# A minibinder's interface with a PadR family regulator

The target was a bacterial transcriptional regulator of the PadR family, or possibly one domain of it.

Target sequence: MPTTEVELLQGTLDLLILKTLSLGPRHGAAVVRWLEQVTEGALVVEEGSLYPALHRLERKTWVSSEWGVSEHNRRVRFYALTPEGREQLLAQMEEFRRLVRLVTRVIAQSPGTAPR

The 92-residue minibinder started as: MFKAFLKYFLQFIDKTPEEAYEELKKSGNWDLLNGLVEERKKFRKELRRLLKRLRKGKATEGENFAISFILFALVWMTDMIEGIEELRRKNQ

A model of the two together, with the target as the first chain:
């Protein structure tokens, strides 16, 4: 049950995290807040899913991180998008656009779609 | 849902937010942007429904695909909408 949800959303969660960090460096709570905003609360990412995903992205060198200090004088981990991560984000969004464009072309070639 | 999304996607498919903004400004047809905003709202509602099914272990393979598609679409729509709105705000 938890494994299946994580596996199904893993690549998509990765994309969402990359997009969040493209707006600027953020700590984990801010990443979760952005994901809630994009989905209007439909997707609430638990820490048990978020941080493994951030760690995975860091291993791939798509995300970097460093310790910083919060407004409460607490150590927090700030995450940032690397140049490689930005390229991955752009590539994935272009793949999505290509898929939809392909579907559009197929629809336009259907019998009865052009003046006959 | 998919057909309506394609309608608005086709209006923006090969445009940057900057190009789309200039076309909307010239035409005055801001209803296209409003339509995309409404599609985003519908996609968010459907995502909520599908995620409830996924969490209960009842989502089909087709529904799992739909979840991923909707999330990609939400990212694309958000980029376009926010890019256009930012430019609109800057030029007022």
């Amino acid at each position: 049950m938890p494994t299946t949800e994580v596996e199904l959303l893993q690549g998509t969660l990765d994309l969402l995290i990359l997009k969040t960090l493209s707006l600027g460096p953020r700590h984990g709570a801010a990443v979760v807040r952005w994901l809630e905003q994009v989905t209007e609360g439909a997707l609430v990412v638990e820490e048990g899913s978020l941080y493994p995903a951030l760690h995975r992205l860091e291993r791939k060198t798509w995300v970097s991180s460093e310790w910083g200090v919060s407004e409460h004088n607490r150590r927090v981990r700030f995450y940032a998008l690397t140049p490689e991560g930005r390229e991955q984000l752009l590539a994935q969004m272009e793949e999505f656009r290509r898929l939809v464009r392909l579907v559009t072309r197929v629809i336009a070639q259907s019998p009865g779609t052009a003046p006959r | 849902m998919f057909k309506a999304f394609l309608k608005y996607f086709l209006q923006f498919i090969d445009k940057t937010p900057e190009e789309a903004y200039e076309e909307l400004k010239k035409s005055g047809n801001w209803d296209l942007l409003n339509g995309l905003v409404e599609e985003r709202k519908k996609f968010r509602k459907e995502l909520r429904r599908l995620l409830k099914r996924l969490r209960k272990g009842k989502a089909t393979e087709g529904e799992n695909f739909a979840i991923s598609f909707i999330l990609f679409a939400l990212v694309w729509m958000t980029d376009m909408i926010e890019g256009i709105e930012e430019l609109r705000r800057k030029n007022q």

The site on the target combined an N-terminal stretch including Leu8, Leu15 and Lys19, a helix end and loop from Gln37 to Leu43, and a C-terminal helix bearing Phe96, Val100 and Arg101. All structures and outcomes here were computed, so each verdict came from a prediction rather than an experiment.

## The target's loop and C-terminal helix

The first mutant put histidine in place of Arg48, a residue of binder helix 3 that hydrogen-bonded to the backbone of target Glu40. With this swap installed, the binder was predicted to be equivalent, and the start remained the working design. Histidine kept that bond, added one to the backbone of target Ala42 and lay against Gly41 and Ala42, to no evident benefit.

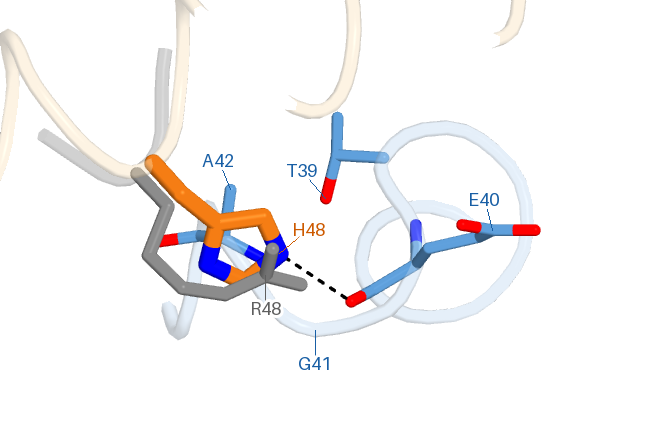
Histidine (orange) in place of Arg48 (gray), with target Thr39, Glu40, Gly41 and Ala42 in blue. These views use one predicted model apiece and draw its polar contacts as dashes; some don't hold up in repeat predictions, and the text doesn't count them.

Tyrosine in place of Phe72 altered a ring on binder helix 4 that rested on target Leu15 and Phe96. Neither this mutant nor the working design was modelled as the better binder. Tyrosine kept both contacts and hydrogen-bonded to target Gln92. Elsewhere, binder Leu54 gained target Leu9 while binder Asp79 lost its packing against target Lys19, changes that may have cancelled out.

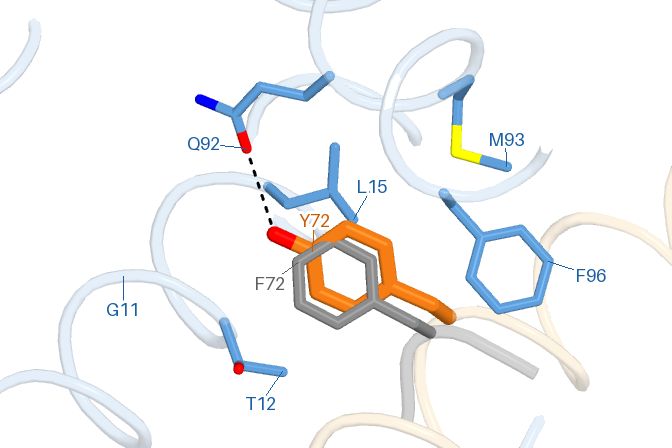
Tyrosine in place of Phe72, near target Leu15, Gln92 and Phe96.

Tyrosine went in place of Asp14, a binder loop residue salt-bridged to target Arg101. The modelled interface was about as stable as before. The ring lay against target Arg97 and Arg101 and hydrogen-bonded to the latter, perhaps making up for the lost charge pair.

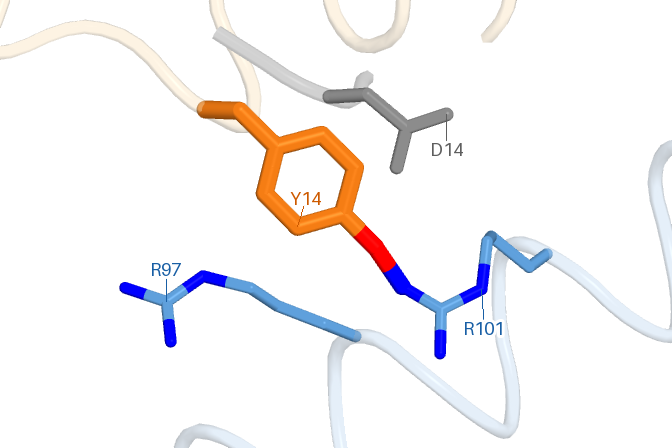
Tyrosine in place of Asp14, beside target Arg97 and Arg101.

Glutamate in place of Asp14 lengthened the acid facing target Arg101. The complex was expected to form about as readily. The salt bridge survived, so the extra reach apparently added little.

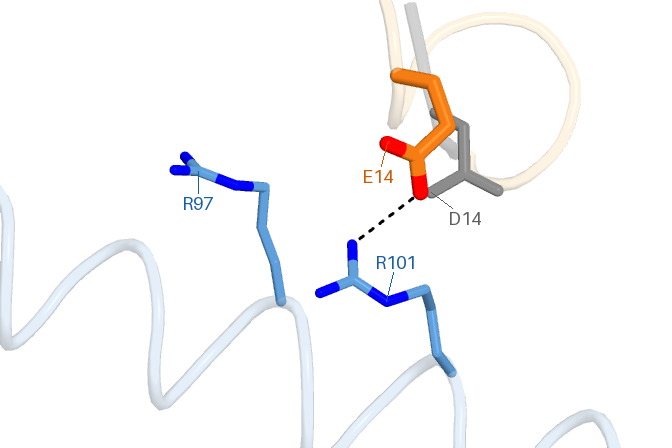
Glutamate in place of Asp14, beside target Arg97 and Arg101.

A double mutant put arginine in place of Asp14, the partner of target Arg101, and glutamate in place of Leu51, which nestled against target Ala42 and Leu43 from binder helix 3. Predicted binding was severely impaired. The binder could not be placed reliably, leaving no contacts to interpret. Repulsion from target Arg101 and a charge on a nonpolar patch were both plausible causes, but neither swap was tested alone.

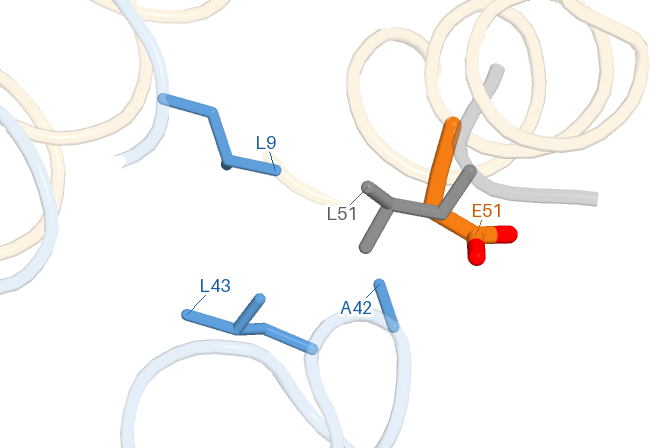
Glutamate in place of Leu51, with target Leu9, Ala42 and Leu43.

## Around target Val38 and the adjoining loop

Histidine went in place of Thr78, which only grazed target Val38 from binder helix 4. The computed strength of binding grew, and this mutant became the working design. Histidine settled against target Trp34 and Val38, suggesting that its ring covered surface the short threonine could hardly reach.

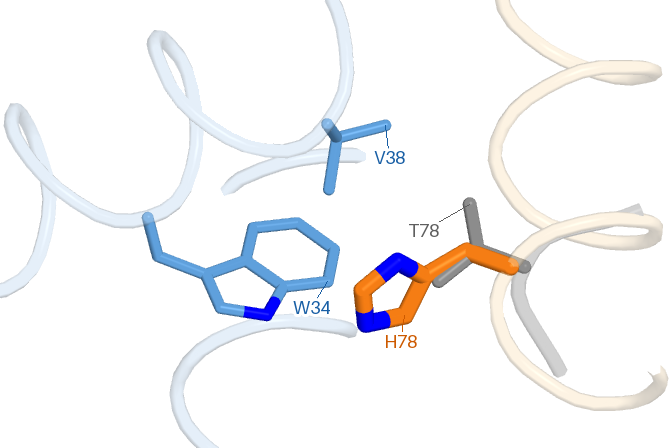
Histidine in place of Thr78, with target Trp34 and Val38.

Two helix 3 swaps came together: tyrosine in place of Arg48, which met target Ala42 and the Glu40 backbone, and phenylalanine in place of Leu54, which touched target Glu5 and Leu8. With both installed, the binder was predicted to be inferior, and the pair was dropped. Tyrosine still touched target Ala42 but lacked the backbone bond, while phenylalanine found no consistent partner. Either loss could have contributed.

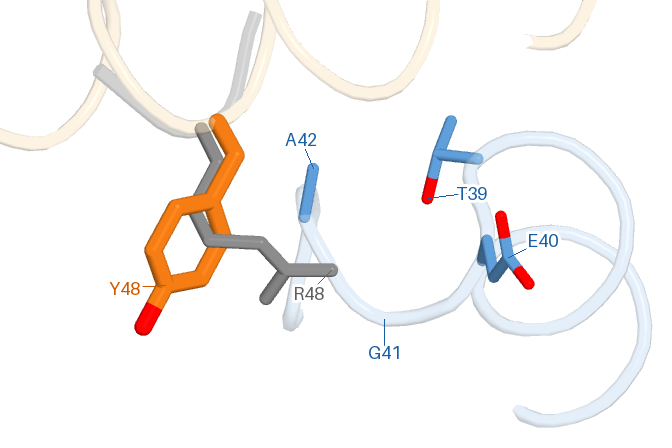
Tyrosine in place of Arg48, along target Thr39 to Ala42.

Phenylalanine went in place of Arg44, a helix 3 residue that hydrogen-bonded to the backbone of target Gln37 and Val38 and lay along Thr39 and Glu40. The modelled interface was less stable, so arginine stayed. The ring preserved the packing but could not supply the bonds. Carbonyls exposed at the end of a helix suit a positively charged donor, which probably explained the preference.

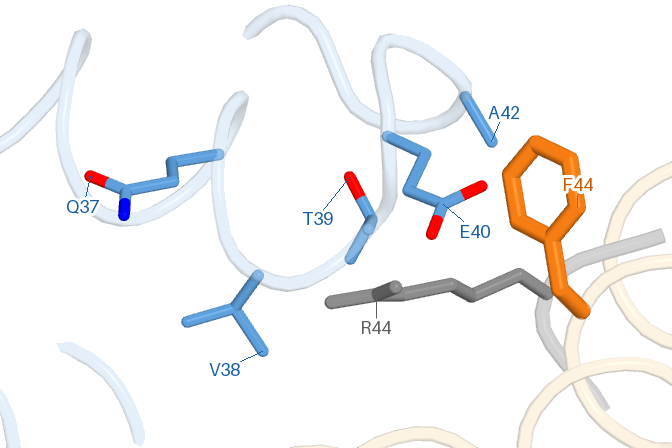
Phenylalanine in place of Arg44, near target Gln37, Val38, Thr39 and Glu40.

## Along binder helix 4

The next mutant combined lysine in place of Phe72, which contacted target Leu15 and Phe96, with isoleucine in place of Leu74, which just brushed target Val38 and Thr39. Of the two designs, the mutant was the better predicted binder, and both swaps joined His78 in the working design. Lysine kept the ring's partners, presumably through its hydrocarbon stem, and isoleucine pressed against target Val38. Binder Phe2 also gained target Ile107, while binder Arg44 lost its bond to target Gln37 and binder Leu51 left target Ala42. The gain could not be assigned to either swap.

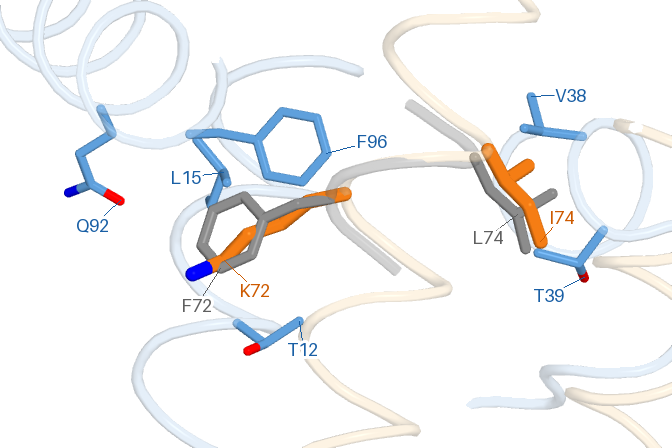
Lysine in place of Phe72 and isoleucine in place of Leu74, with target Leu15, Val38, Thr39 and Phe96.

Methionine went in place of Trp76, which by then leaned on target Met93 and Arg97. The complex was expected to form more readily, and the swap was carried forward. Methionine held both partners and added target Phe96. Binder Ile13 reached target Val100 and binder Leu51 regained target Ala42, although binder Phe9 lost target Arg97. A slimmer, flexible side chain may have let the surfaces fit more closely.

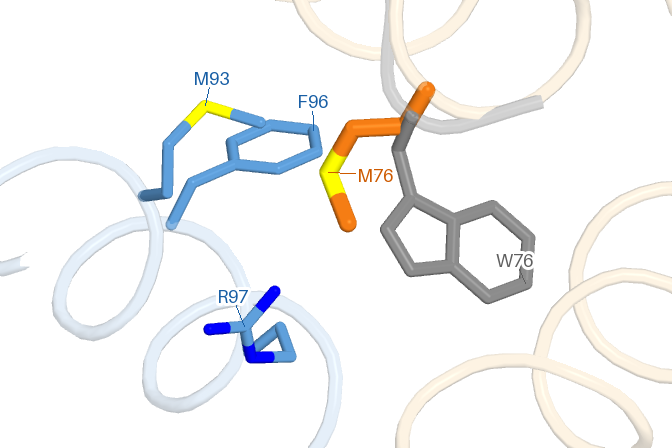
Methionine in place of Trp76, with target Met93, Phe96 and Arg97.

Arginine in place of Ile74 changed a residue that sat against target Val38. In predicted binding, this mutant was heavily impaired, and isoleucine stayed. Arginine touched target Val38, Thr39 and Glu40, formed a salt bridge with Glu40 and bonded to the Val38 backbone, while binder Arg44 lost its own bond to that backbone. The two arginines may have competed, and partly burying a charge may have cost more than the new contacts returned.

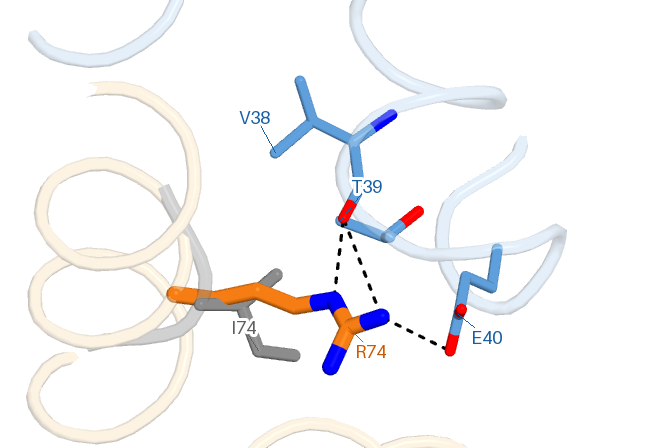
Arginine in place of Ile74, with target Val38, Thr39 and Glu40.

Tyrosine went in place of His78, whose partner in the working design was now target Val38. Computed binding strength persisted at about the same level, so histidine remained. Tyrosine added packing against target Trp34 and a hydrogen bond to Gln37, but the smaller ring apparently already supplied most of the benefit.

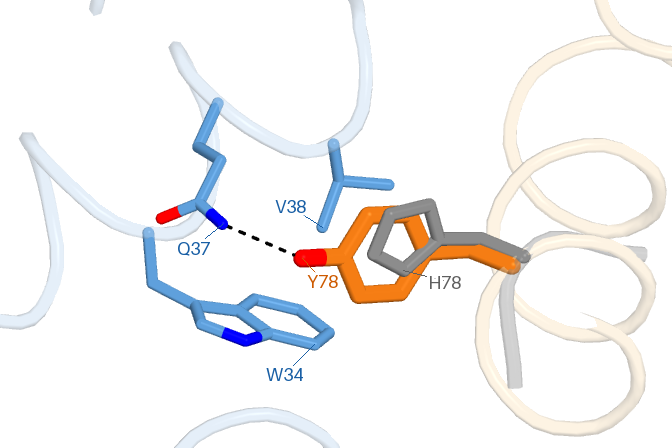
Tyrosine in place of His78, with target Trp34, Gln37 and Val38.

## Contacts from binder helices 1, 3 and 4

Proline went in place of Leu10, which met target Thr104 from binder helix 1. With proline installed, the binder was predicted to be equivalent, and the swap was not kept. Proline touched target Val100 as well as Thr104. It usually strains a helix, and the contacts did not explain why it was tolerated here.

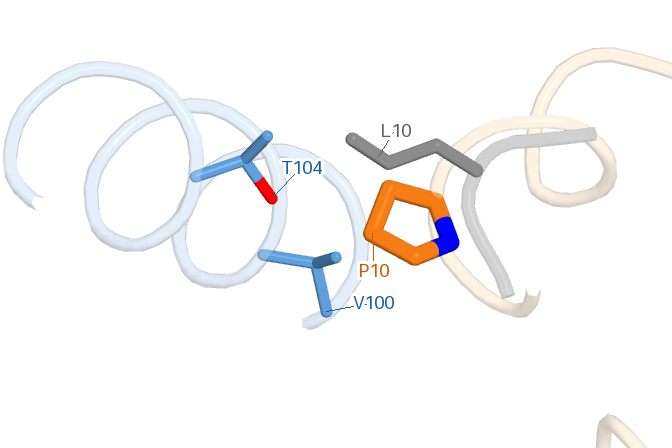
Proline in place of Leu10, with target Val100 and Thr104.

Leucine in place of Val75 enlarged a helix 4 residue lodged against target Lys19 and Trp34. The modelled interface was about as stable as before, leaving valine in the working design. Leucine also reached target Leu16, and binder Asn64 picked up target Leu8. There seemed to be room for either aliphatic side chain.

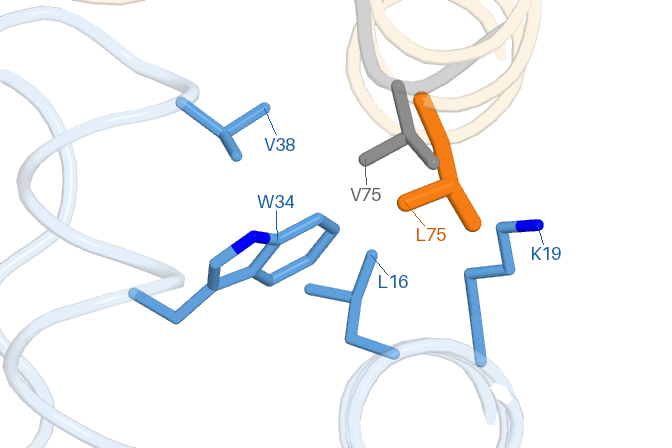
Leucine in place of Val75, among target Leu16, Lys19, Trp34 and Val38.

Phenylalanine went in place of Arg48, which still touched target Ala42 and bonded to the Glu40 backbone. The complex was expected to form about as readily, and arginine was retained. Only the Ala42 contact survived, so the bond appeared dispensable. That cast suspicion on the Leu54 swap in the earlier pair with tyrosine at 48, without proving it responsible.

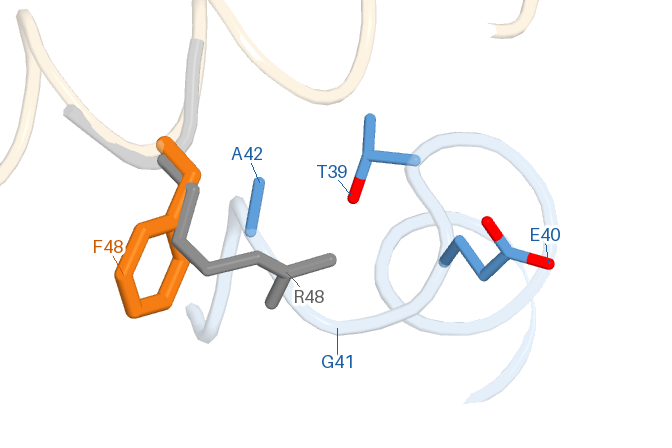
Phenylalanine in place of Arg48, along target Thr39 to Ala42.

Tryptophan in place of His78 enlarged the ring that rested on target Val38. Predicted binding was essentially unchanged, and histidine stayed. Tryptophan spanned target Leu23, Trp34 and Val38, but binder Phe9 lost target Phe96 and binder Arg44 lost a salt bridge to target Glu40. Those losses may have offset the wider coverage.

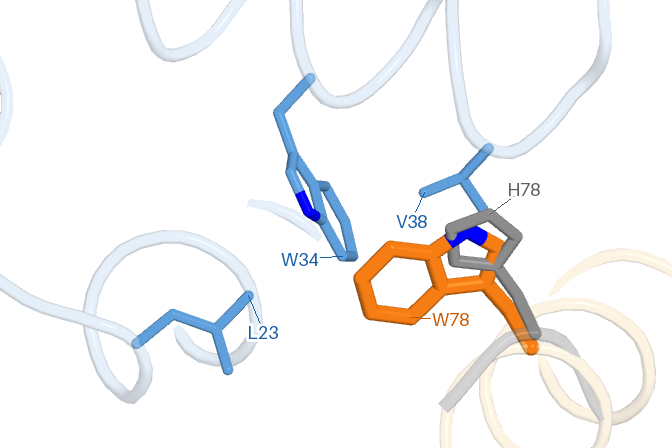
Tryptophan in place of His78, with target Leu23, Trp34 and Val38.

Lysine went in place of Arg55, a helix 3 residue in only glancing contact with target Met1, Pro2 and Ala42. Computed binding strength held about level, and the working design stood. Lysine made no lasting contact, consistent with a peripheral position that contributed little.

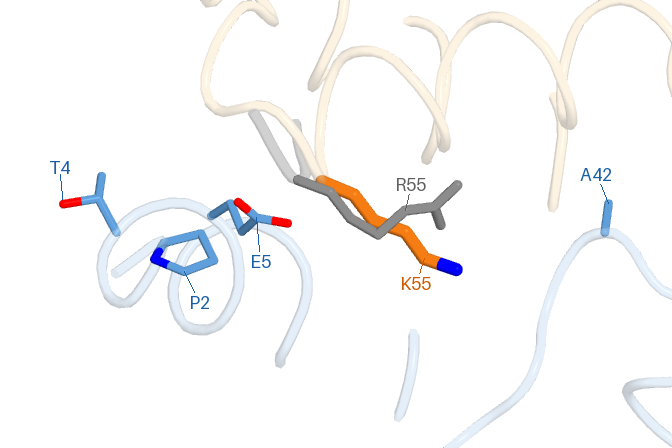
Lysine in place of Arg55, near target Pro2, Thr4, Glu5 and Ala42.

## The whole interface

The best design carried lysine in place of Phe72, isoleucine in place of Leu74, methionine in place of Trp76 and histidine in place of Thr78, all on helix 4. It was predicted to bind far better than the start, and its interface was modelled with confidence.

Final sequence: MFKAFLKYFLQFIDKTPEEAYEELKKSGNWDLLNGLVEERKKFRKELRRLLKRLRKGKATEGENFAISFILKAIVMMHDMIEGIEELRRKNQ

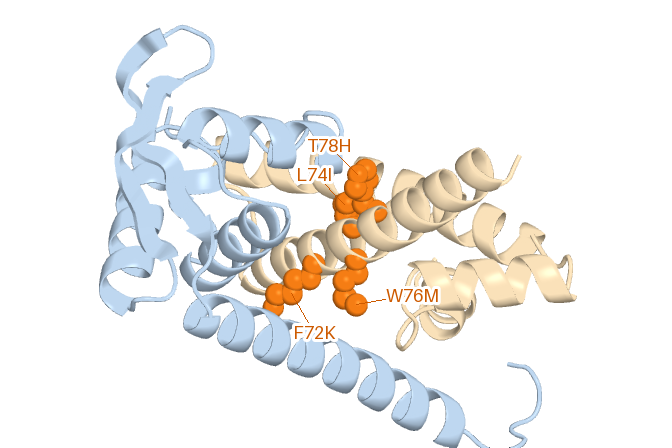
The final complex, with the target pale blue, the binder pale orange and side chains that differ from the start as orange spheres.

The predictions favored a closely fitted binder helix 4, with isoleucine at 74 against target Val38 and flexible methionine at 76 against target Met93, Phe96 and Arg97. Binder position 78 did best with a ring near target Val38, whether histidine, tyrosine or tryptophan. Position 75 accepted valine or leucine, and 72 could cover target Leu15 and Phe96 with a ring or a lysine stem, though Lys72 and Ile74 were only introduced together.

Around that helix, the predictions favored arginine at binder position 44, bonded to the backbone of target Val38. Leucines at binder positions 51 and 54 looked worth keeping, on the evidence of double mutants only. Binder Phe2, Phe9 and Phe69 covered the target's C-terminal helix and binder Asp79 paired with target Lys19, but none was varied. Single swaps at binder positions 10, 14, 48 and 55 made little difference.

The changes to avoid, by these predictions, were phenylalanine at 44, arginine at 74, arginine at 14 combined with glutamate at 51, and tyrosine at 48 combined with phenylalanine at 54. Extra hydrogen bonds or salt bridges were, by themselves, a poor guide to better predicted binding.